# Shaping a minibinder against a DUF1902 protein

The target is a DUF1902 domain-containing protein from Phyllobacteriaceae; the sequence used here may be a single domain of it. Its binding site spans strands, loops and part of a helix, and mixes nonpolar side chains with many acidic ones.

Target sequence: MKIVVEAFWDDEAAVWVASDRDQRGVVTEAETIEELQKKLALIVPDLMADTDSGPIEIELITRSFQTVAA

Starting design, a 93-residue minibinder: SKKEVIDEQEEVYKDFLKYLEEKGASEETKEKLKELFENFKEAILNSKSTKARRKFLKNVQQLLQEIKKNEPKDVFKEAKEVVRKFLSAAKNQ

Modelled complex:
């Protein structure tokens, strides 16, 4: 089973906010992508425990923007 | 319109609250659902606010965790479908 997770950066909170693309209720936040991945590895299996999903592959997609002076 | 989206999800909220009452769900579970609906409305009305969006998303997580820990499995399965409706409605704004 594959779950696609999308993350955006919140400047005010200084965290990445992650949610899954298919609205299964996977939601978490972390200060680094590494921490985010660790949290997802715990949350996703727990949320899917009532489903016979087999192994779960998590695709984490992040998007960031940077403005630079011309 | 934002009002139409909120009105549609209010019916979803009322139906699920009634379902929870019929299932004998805890007061804490019902309170977290009420908080979810209130935070959903703020996220719709303040759709440019990252803070409102984060608060709503955190409340989704808290509701699902509460239900998974304290309610029967059939309630948890229904909760995931209800949450899907709220998340979908919020994403389209």
């Amino acid at each position: 089973m594959k779950i696609v997770v999308e993350a955006f950066w919140d400047d005010e909170a200084a965290v990445w906010v992650a949610s899954d693309r298919d609205q299964r209720g996977v939601v978490t936040e972390a200060e680094t992508i590494e921490e985010l991945q660790k949290k997802l590895a715990l949350i996703v299996p727990d949320l899917m425990a009532d489903t016979d999903s087999g192994p779960i592959e998590i695709e984490l997609i992040t998007r960031s923007f940077q403005t630079v002076a011309a | 319109s934002k009002k139409e989206v909120i009105d549609e999800q209010e019916e979803v909220y009322k139906d699920f609250l009634k379902y929870l009452e019929e299932k004998g769900a805890s007061e804490e579970t019902k309170e977290k659902l009420k908080e979810l609906f209130e935070n959903f409305k703020e996220a719709i009305l303040n759709s440019k606010s990252t803070k409102a969006r984060r608060k709503f998303l955190k409340n989704v997580q808290q509701l699902l965790q509460e239900i998974k820990k304290n309610e029967p499995k059939d309630v948890f399965k229904e909760a995931k479908e209800v949450v899907r409706k709220f998340l979908s409605a919020a994403k389209n704004q």

The binder meets the site with two helices. Helix 3 runs past the target's Phe8, Asp10, Val27 and Gly25, while helix 4 lies against its Gln23, Leu47 and Asp50. Each step mutates the working design, meaning the best so far, and is compared with it. All structures and outcomes here are computed, not measured.

## Step 1: Arginine 54 to alanine

Mutating arginine 54 to alanine weakens predicted binding. From helix 3, the arginine rests against the target's Asp10, Ala13 and Val17 and forms salt bridges with Asp10 and Glu29. Alanine has neither the reach nor the charge for this, which probably explains why the binder can no longer be placed reliably. Arg54 stays.

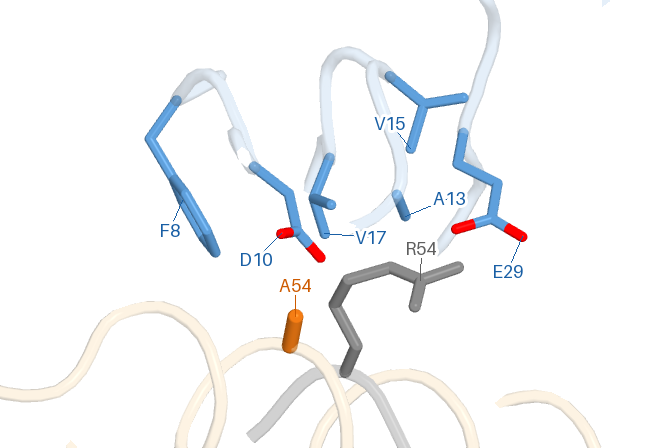
Arginine 54 to alanine, with the old side chain in gray, the new one in orange, and target residues including Asp10, Val17 and Glu29 in blue. These views use one predicted model apiece and draw its polar contacts as dashes; the text counts only contacts that most of the models share.

## Step 2: Leucine 64 to aspartate

Changing leucine 64 to aspartate is expected to hurt. Leu64, on helix 3, covers the target's Gly25, where the lack of a side chain lets a nonpolar group approach the backbone. With aspartate, the modelled complex becomes uncertain. Burying a charge there is plausibly costly, and the mutation is dropped.

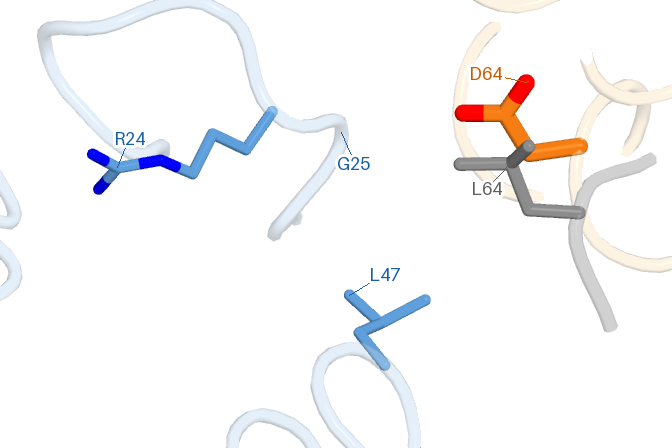
Leucine 64 to aspartate, beside the target's Arg24, Gly25 and Leu47.

## Step 3: Arginine 54 to asparagine

The mutation of arginine 54 to asparagine underperforms in silico and is discarded. No dependable binding arrangement emerges. Asparagine can form hydrogen bonds, but it is short and neutral, so polarity alone seems a poor substitute for arginine's salt bridges to the target's Asp10 and Glu29.

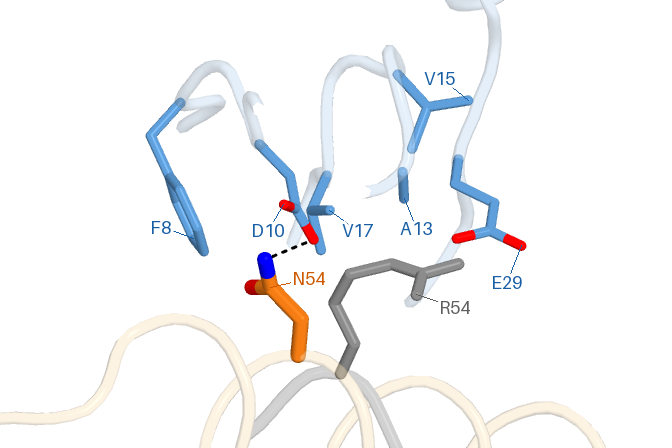
Arginine 54 to asparagine, with the target's Asp10, Ala13, Val17 and Glu29.

## Step 4: Leucine 87 to valine

Mutating leucine 87 to valine makes the design less likely to bind, by the model. Leu87, on helix 4, lies against the target's loop residue Gln23; with valine, the binder's position is in doubt. Both side chains are nonpolar, so valine's shorter reach or poorer fit to a helix may be responsible. Leucine is retained.

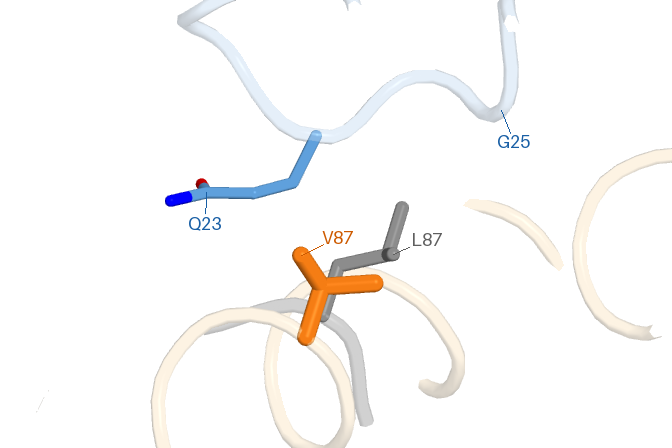
Leucine 87 to valine, near the target's Gln23 and Gly25.

## Step 5: Arginine 53 to lysine

Changing arginine 53 to lysine leaves predicted binding about the same. Either side chain extends from helix 3 to the target's Phe8, presumably meeting the ring with its hydrocarbon stem. Elsewhere, the binder's Thr50 gains a hydrogen bond to the target's Asp10, while its Lys80 loses one to the target's Leu47 backbone. The working design keeps arginine.

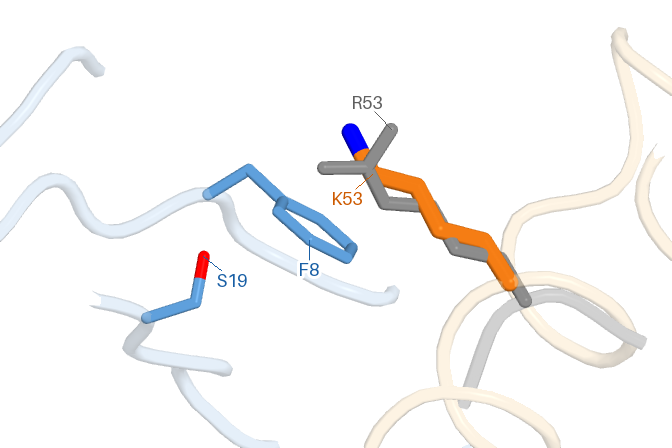
Arginine 53 to lysine, with the target's Phe8 and Ser19.

## Step 6: Arginine 54 to glutamate and lysine 80 to arginine

Together, arginine 54 to glutamate and lysine 80 to arginine give a predicted loss. Beforehand, Arg54 pairs with the target's Asp10 and Glu29, and Lys80, on helix 4, bonds to the target's Leu47 backbone and Asp50. The variant's contacts cannot be assigned with confidence. Glutamate could repel the nearby acids, but the two effects cannot be separated, and neither mutation is kept.

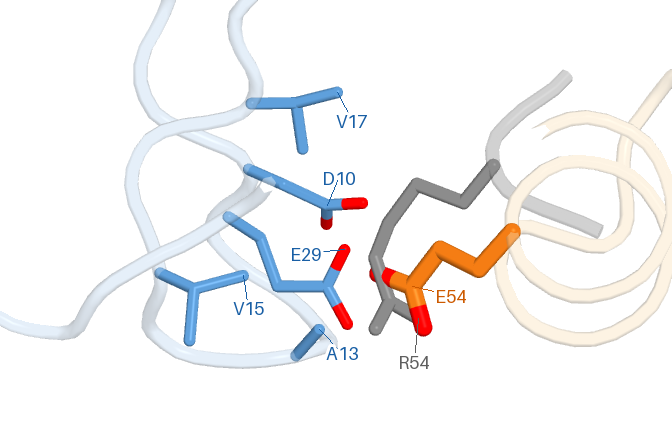
Arginine 54 to glutamate, with the target's Asp10, Val17 and Glu29.

## Step 7: Lysine 55 to glutamate

Mutating lysine 55 to glutamate makes no appreciable difference in silico. Neither residue holds a steady contact with the target. Successive helix residues point about 100 degrees apart, which likely explains how a charge reversal is tolerated right beside the binder's Arg54. The starting design remains the working design.

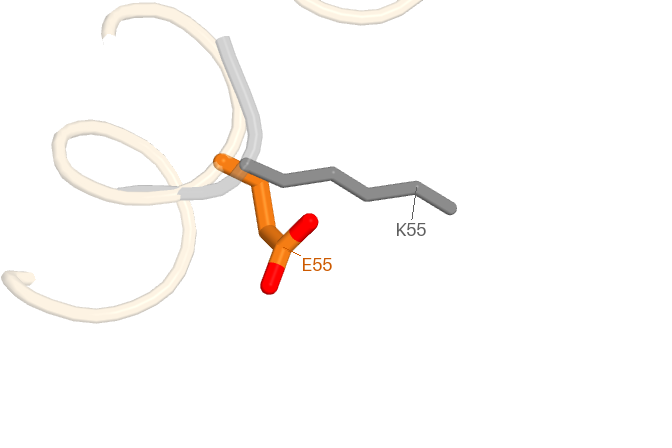
Lysine 55 to glutamate, with no target residue close enough to be drawn.

## Step 8: Lysine 58 to arginine

Changing lysine 58 to arginine strengthens predicted binding. The lysine, on helix 3, only grazes the target's Val27 and Glu29, whereas arginine forms a salt bridge with Glu29. The charge is unchanged, so the benefit probably comes from geometry: arginine reaches farther, and its flat guanidinium group pairs well with a carboxylate. The binder's Thr50 also trades contact with the target's Phe8 for a hydrogen bond to Asp10. Arg58 joins the working design.

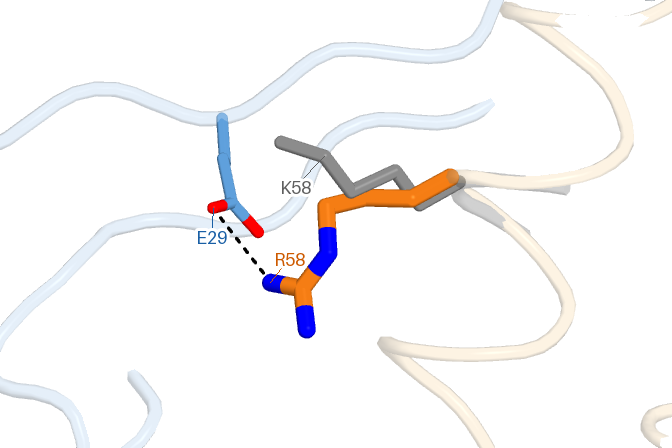
Lysine 58 to arginine, with the target's Glu29.

## Step 9: Threonine 50 to lysine

The mutation of threonine 50 to lysine is expected neither to help nor to hurt. On helix 3, threonine's hydrogen bond to the target's Asp10 gives way to glancing contacts with Trp9, Asp10 and Asp11. A positive charge near these acids may just offset the lost bond. The mutation is not adopted at this step.

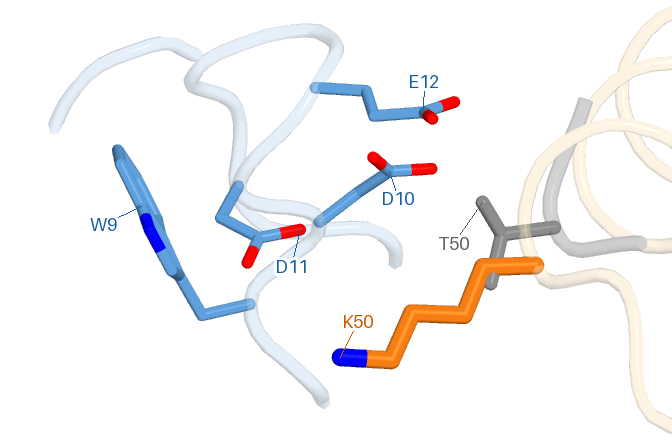
Threonine 50 to lysine, near the target's Trp9, Asp10, Asp11 and Glu12.

## Step 10: Leucine 57 to valine

Mutating leucine 57 to valine brings a large predicted loss. Leu57, on helix 3, makes a hydrophobic contact with Val27 on a target strand, and the variant has no trustworthy placement. The shorter side chain probably leaves a gap between helix and strand. Leu57 stays.

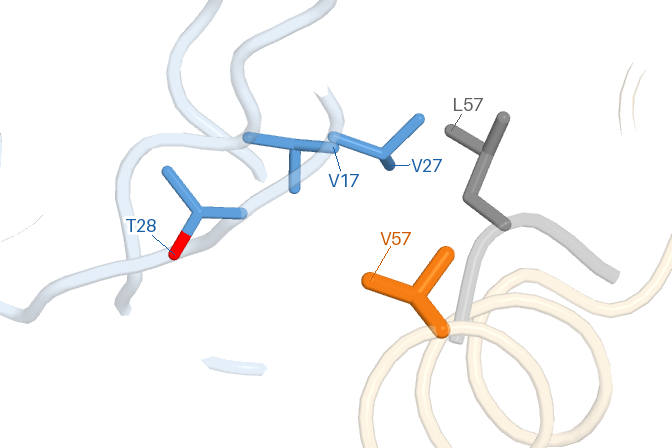
Leucine 57 to valine, with the target's Val17, Val27 and Thr28.

## Step 11: Lysine 55 to leucine and glutamine 61 to histidine

A variant combining lysine 55 to leucine with glutamine 61 to histidine outperforms the working design in silico. Position 55 still has no lasting target contact. Farther along helix 3, Gln61 merely brushes the target's Val27, Thr28 and Ile43, while histidine settles against Val27 and Ile43 and hydrogen-bonds to the Val27 backbone. Its ring offers both a flat packing surface and polar nitrogens.

The binder's Leu57 also gains contact with the target's Phe8 and Ser19, although Thr50 and Lys80 lose their hydrogen bonds to the target. The contacts point toward histidine, but neither mutation is tested alone, so the credit belongs to the pair. Both carry forward.

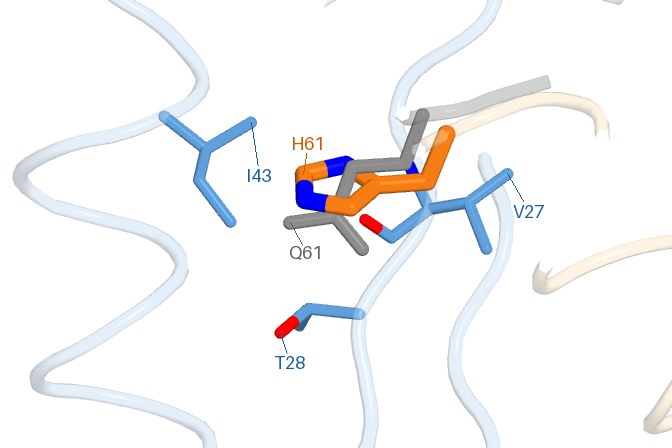
Glutamine 61 to histidine, with the target's Val27, Thr28 and Ile43.

## Step 12: Threonine 50 to lysine

Applied to the current working design, threonine 50 to lysine gives a predicted gain. Threonine now touches only the target's Phe8; lysine lies along Phe8 and Asp10 and hydrogen-bonds to the Trp9 backbone. The binder's Lys80 regains its bond to the target's Leu47 backbone, and its Lys91 gains one to the target's Arg21 backbone, though its Leu57 loses touch with Phe8.

The same mutation was neutral in step 9. One reading is that lysine now fits more closely and has no threonine hydrogen bond to sacrifice: a mutation's value depends on its background. Lys50 is kept.

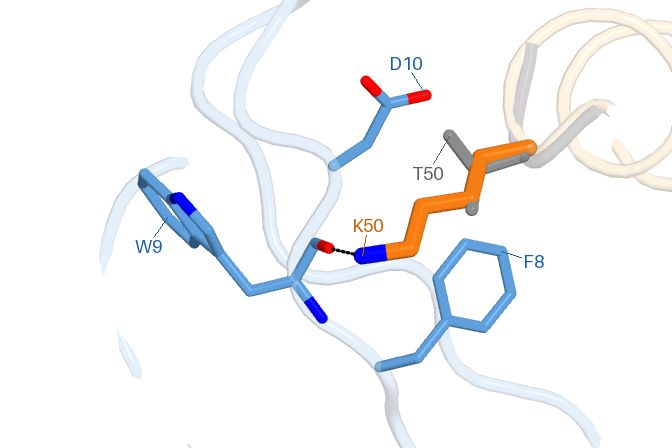
Threonine 50 to lysine, with the target's Phe8, Trp9 and Asp10.

## Step 13: Leucine 57 to alanine and leucine 64 to serine

Changing leucine 57 to alanine and leucine 64 to serine makes predicted binding much weaker. Leu57 had covered the target's Ser19 and Val27, and Leu64 the target's Gly25; now the binder cannot be docked convincingly. Lost nonpolar bulk is the likely cause, though each mutation's share is unknown. Both leucines remain.

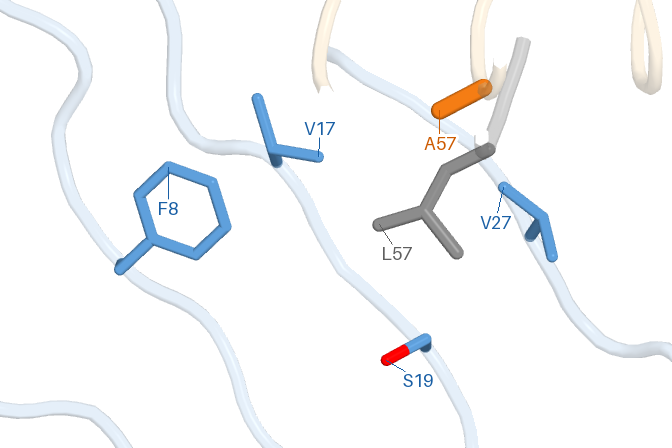
Leucine 57 to alanine, with the target's Phe8, Val17, Ser19 and Val27.

## Step 14: Arginine 53 to aspartate

Mutating arginine 53 to aspartate is expected to hurt greatly. The contact with the target's Phe8 disappears, and the binder's Leu57 parts from the target's Ser19. Aspartate lacks the hydrocarbon stem shared by arginine and lysine and brings negative charge toward an acidic target; either could contribute. The mutation is rejected.

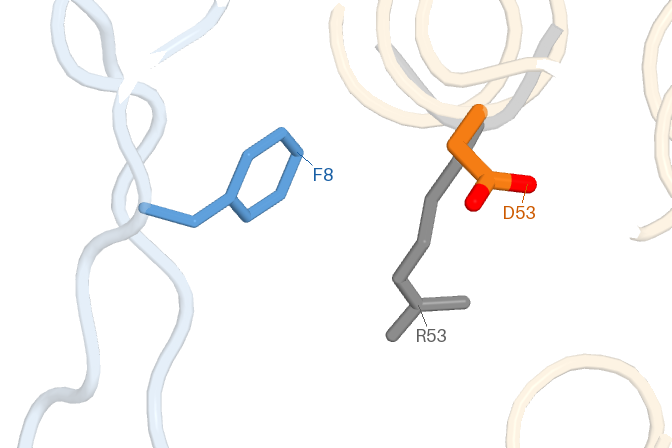
Arginine 53 to aspartate, with the target's Phe8.

## Step 15: Leucine 87 to asparagine

Changing leucine 87 to asparagine leaves the design far less likely to bind, by the model. Asparagine still touches the target's Gln23, so that contact does not explain the loss. The binder's Arg84 now sits near the target's Arg24, suggesting repulsion. Valine and asparagine are both smaller than leucine and less suited to helices, which may link this result to step 4. Leu87 stays.

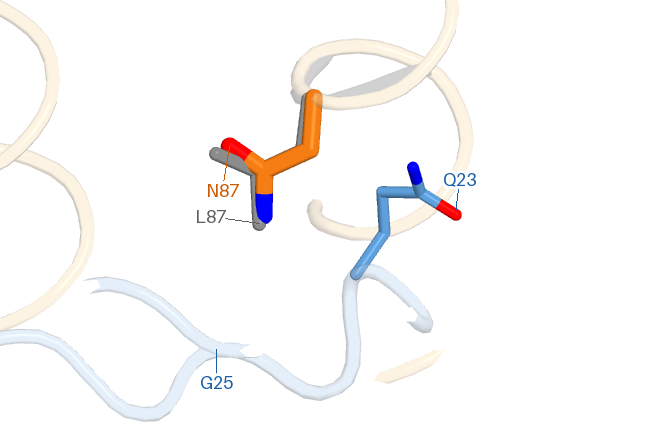
Leucine 87 to asparagine, near the target's Gln23 and Gly25.

## Step 16: Arginine 53 to leucine

With the mutation of arginine 53 to leucine, predicted binding is essentially unchanged. Leucine meets the target's Phe8 as arginine does. Since lysine also serves and aspartate does not, this position appears to need hydrocarbon against the ring more than positive charge. The working design retains Arg53.

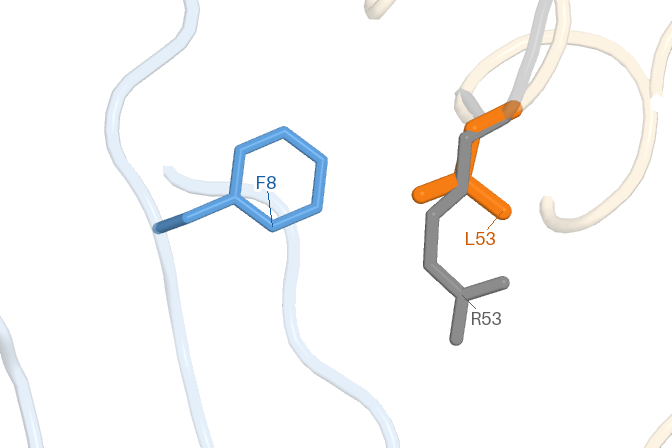
Arginine 53 to leucine, with the target's Phe8.

## Step 17: Leucine 64 to valine

The mutation of leucine 64 to valine underperforms badly in silico. Leucine sits against the target's Gly25, whereas the variant's interface is too uncertain to describe. Valine is also nonpolar, so hydrophobicity alone seems insufficient; reaching a glycine probably takes leucine's length. Leu64 is retained.

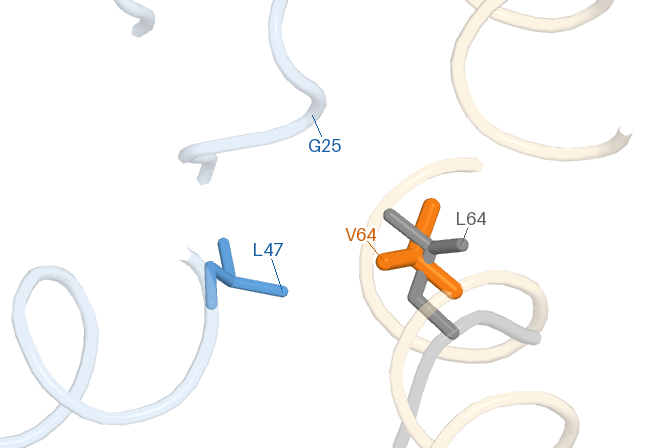
Leucine 64 to valine, with the target's Gly25 and Leu47.

## Step 18: Lysine 68 to tyrosine

Mutating lysine 68 to tyrosine is expected to help. In the working design, this helix 3 lysine only skims the target's Asp46 and Ala49, with no salt bridge. Tyrosine rests against Asp46, and its broad ring plausibly contributes more than a loosely placed charge. Tyr68 is kept.

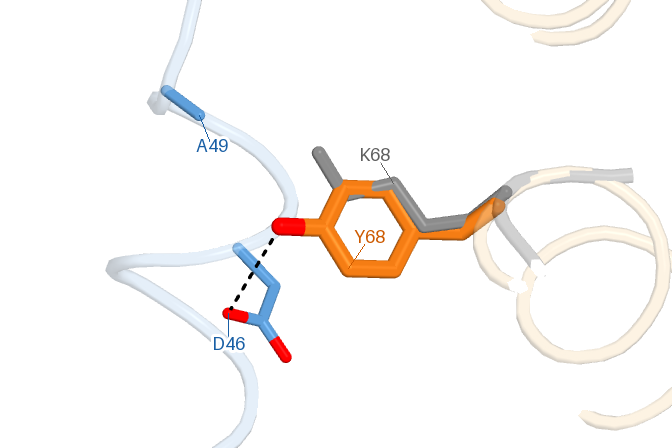
Lysine 68 to tyrosine, with the target's Asp46 and Ala49.

## The final design

The best design carries Lys50, Leu55, Arg58, His61 and Tyr68. Its predicted binding is far stronger than the starting design's, and its interface is modelled with confidence.

Final sequence: SKKEVIDEQEEVYKDFLKYLEEKGASEETKEKLKELFENFKEAILNSKSKKARRLFLRNVHQLLQEIYKNEPKDVFKEAKEVVRKFLSAAKNQ

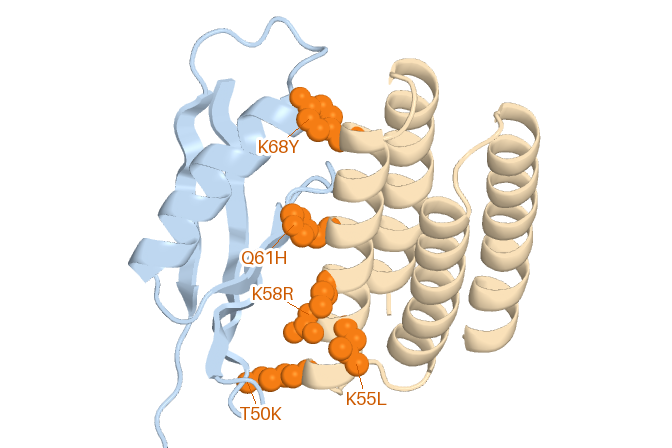
The final complex, with the target in pale blue, the binder in pale orange, and side chains that differ from the start as orange spheres.

## What this target wants from a binder

The predictions favor a nonpolar middle to the interface: leucine at binder position 57 against the target's Ser19 and Val27, at 64 against Gly25, and at 87 against Gln23. Histidine at 61, tested only alongside leucine at 55, adds packing and a backbone hydrogen bond at the target's Val27.

Around these, the predictions favor arginines at 54 and 58, which in the final design pair with the target's Asp10 and Glu29, respectively. Position 53 accepts arginine, lysine or leucine against the target's Phe8, tyrosine suits 68, and lysine helps at 50 once Leu55 and His61 are present. On helix 4, Lys80, Arg84 and Lys91 hydrogen-bond to the target's backbone, though none is tested alone.

The changes to avoid, by the model, are replacing the three interface leucines with smaller or polar residues, giving up Arg54, and placing aspartate at position 53 beside the target's Phe8.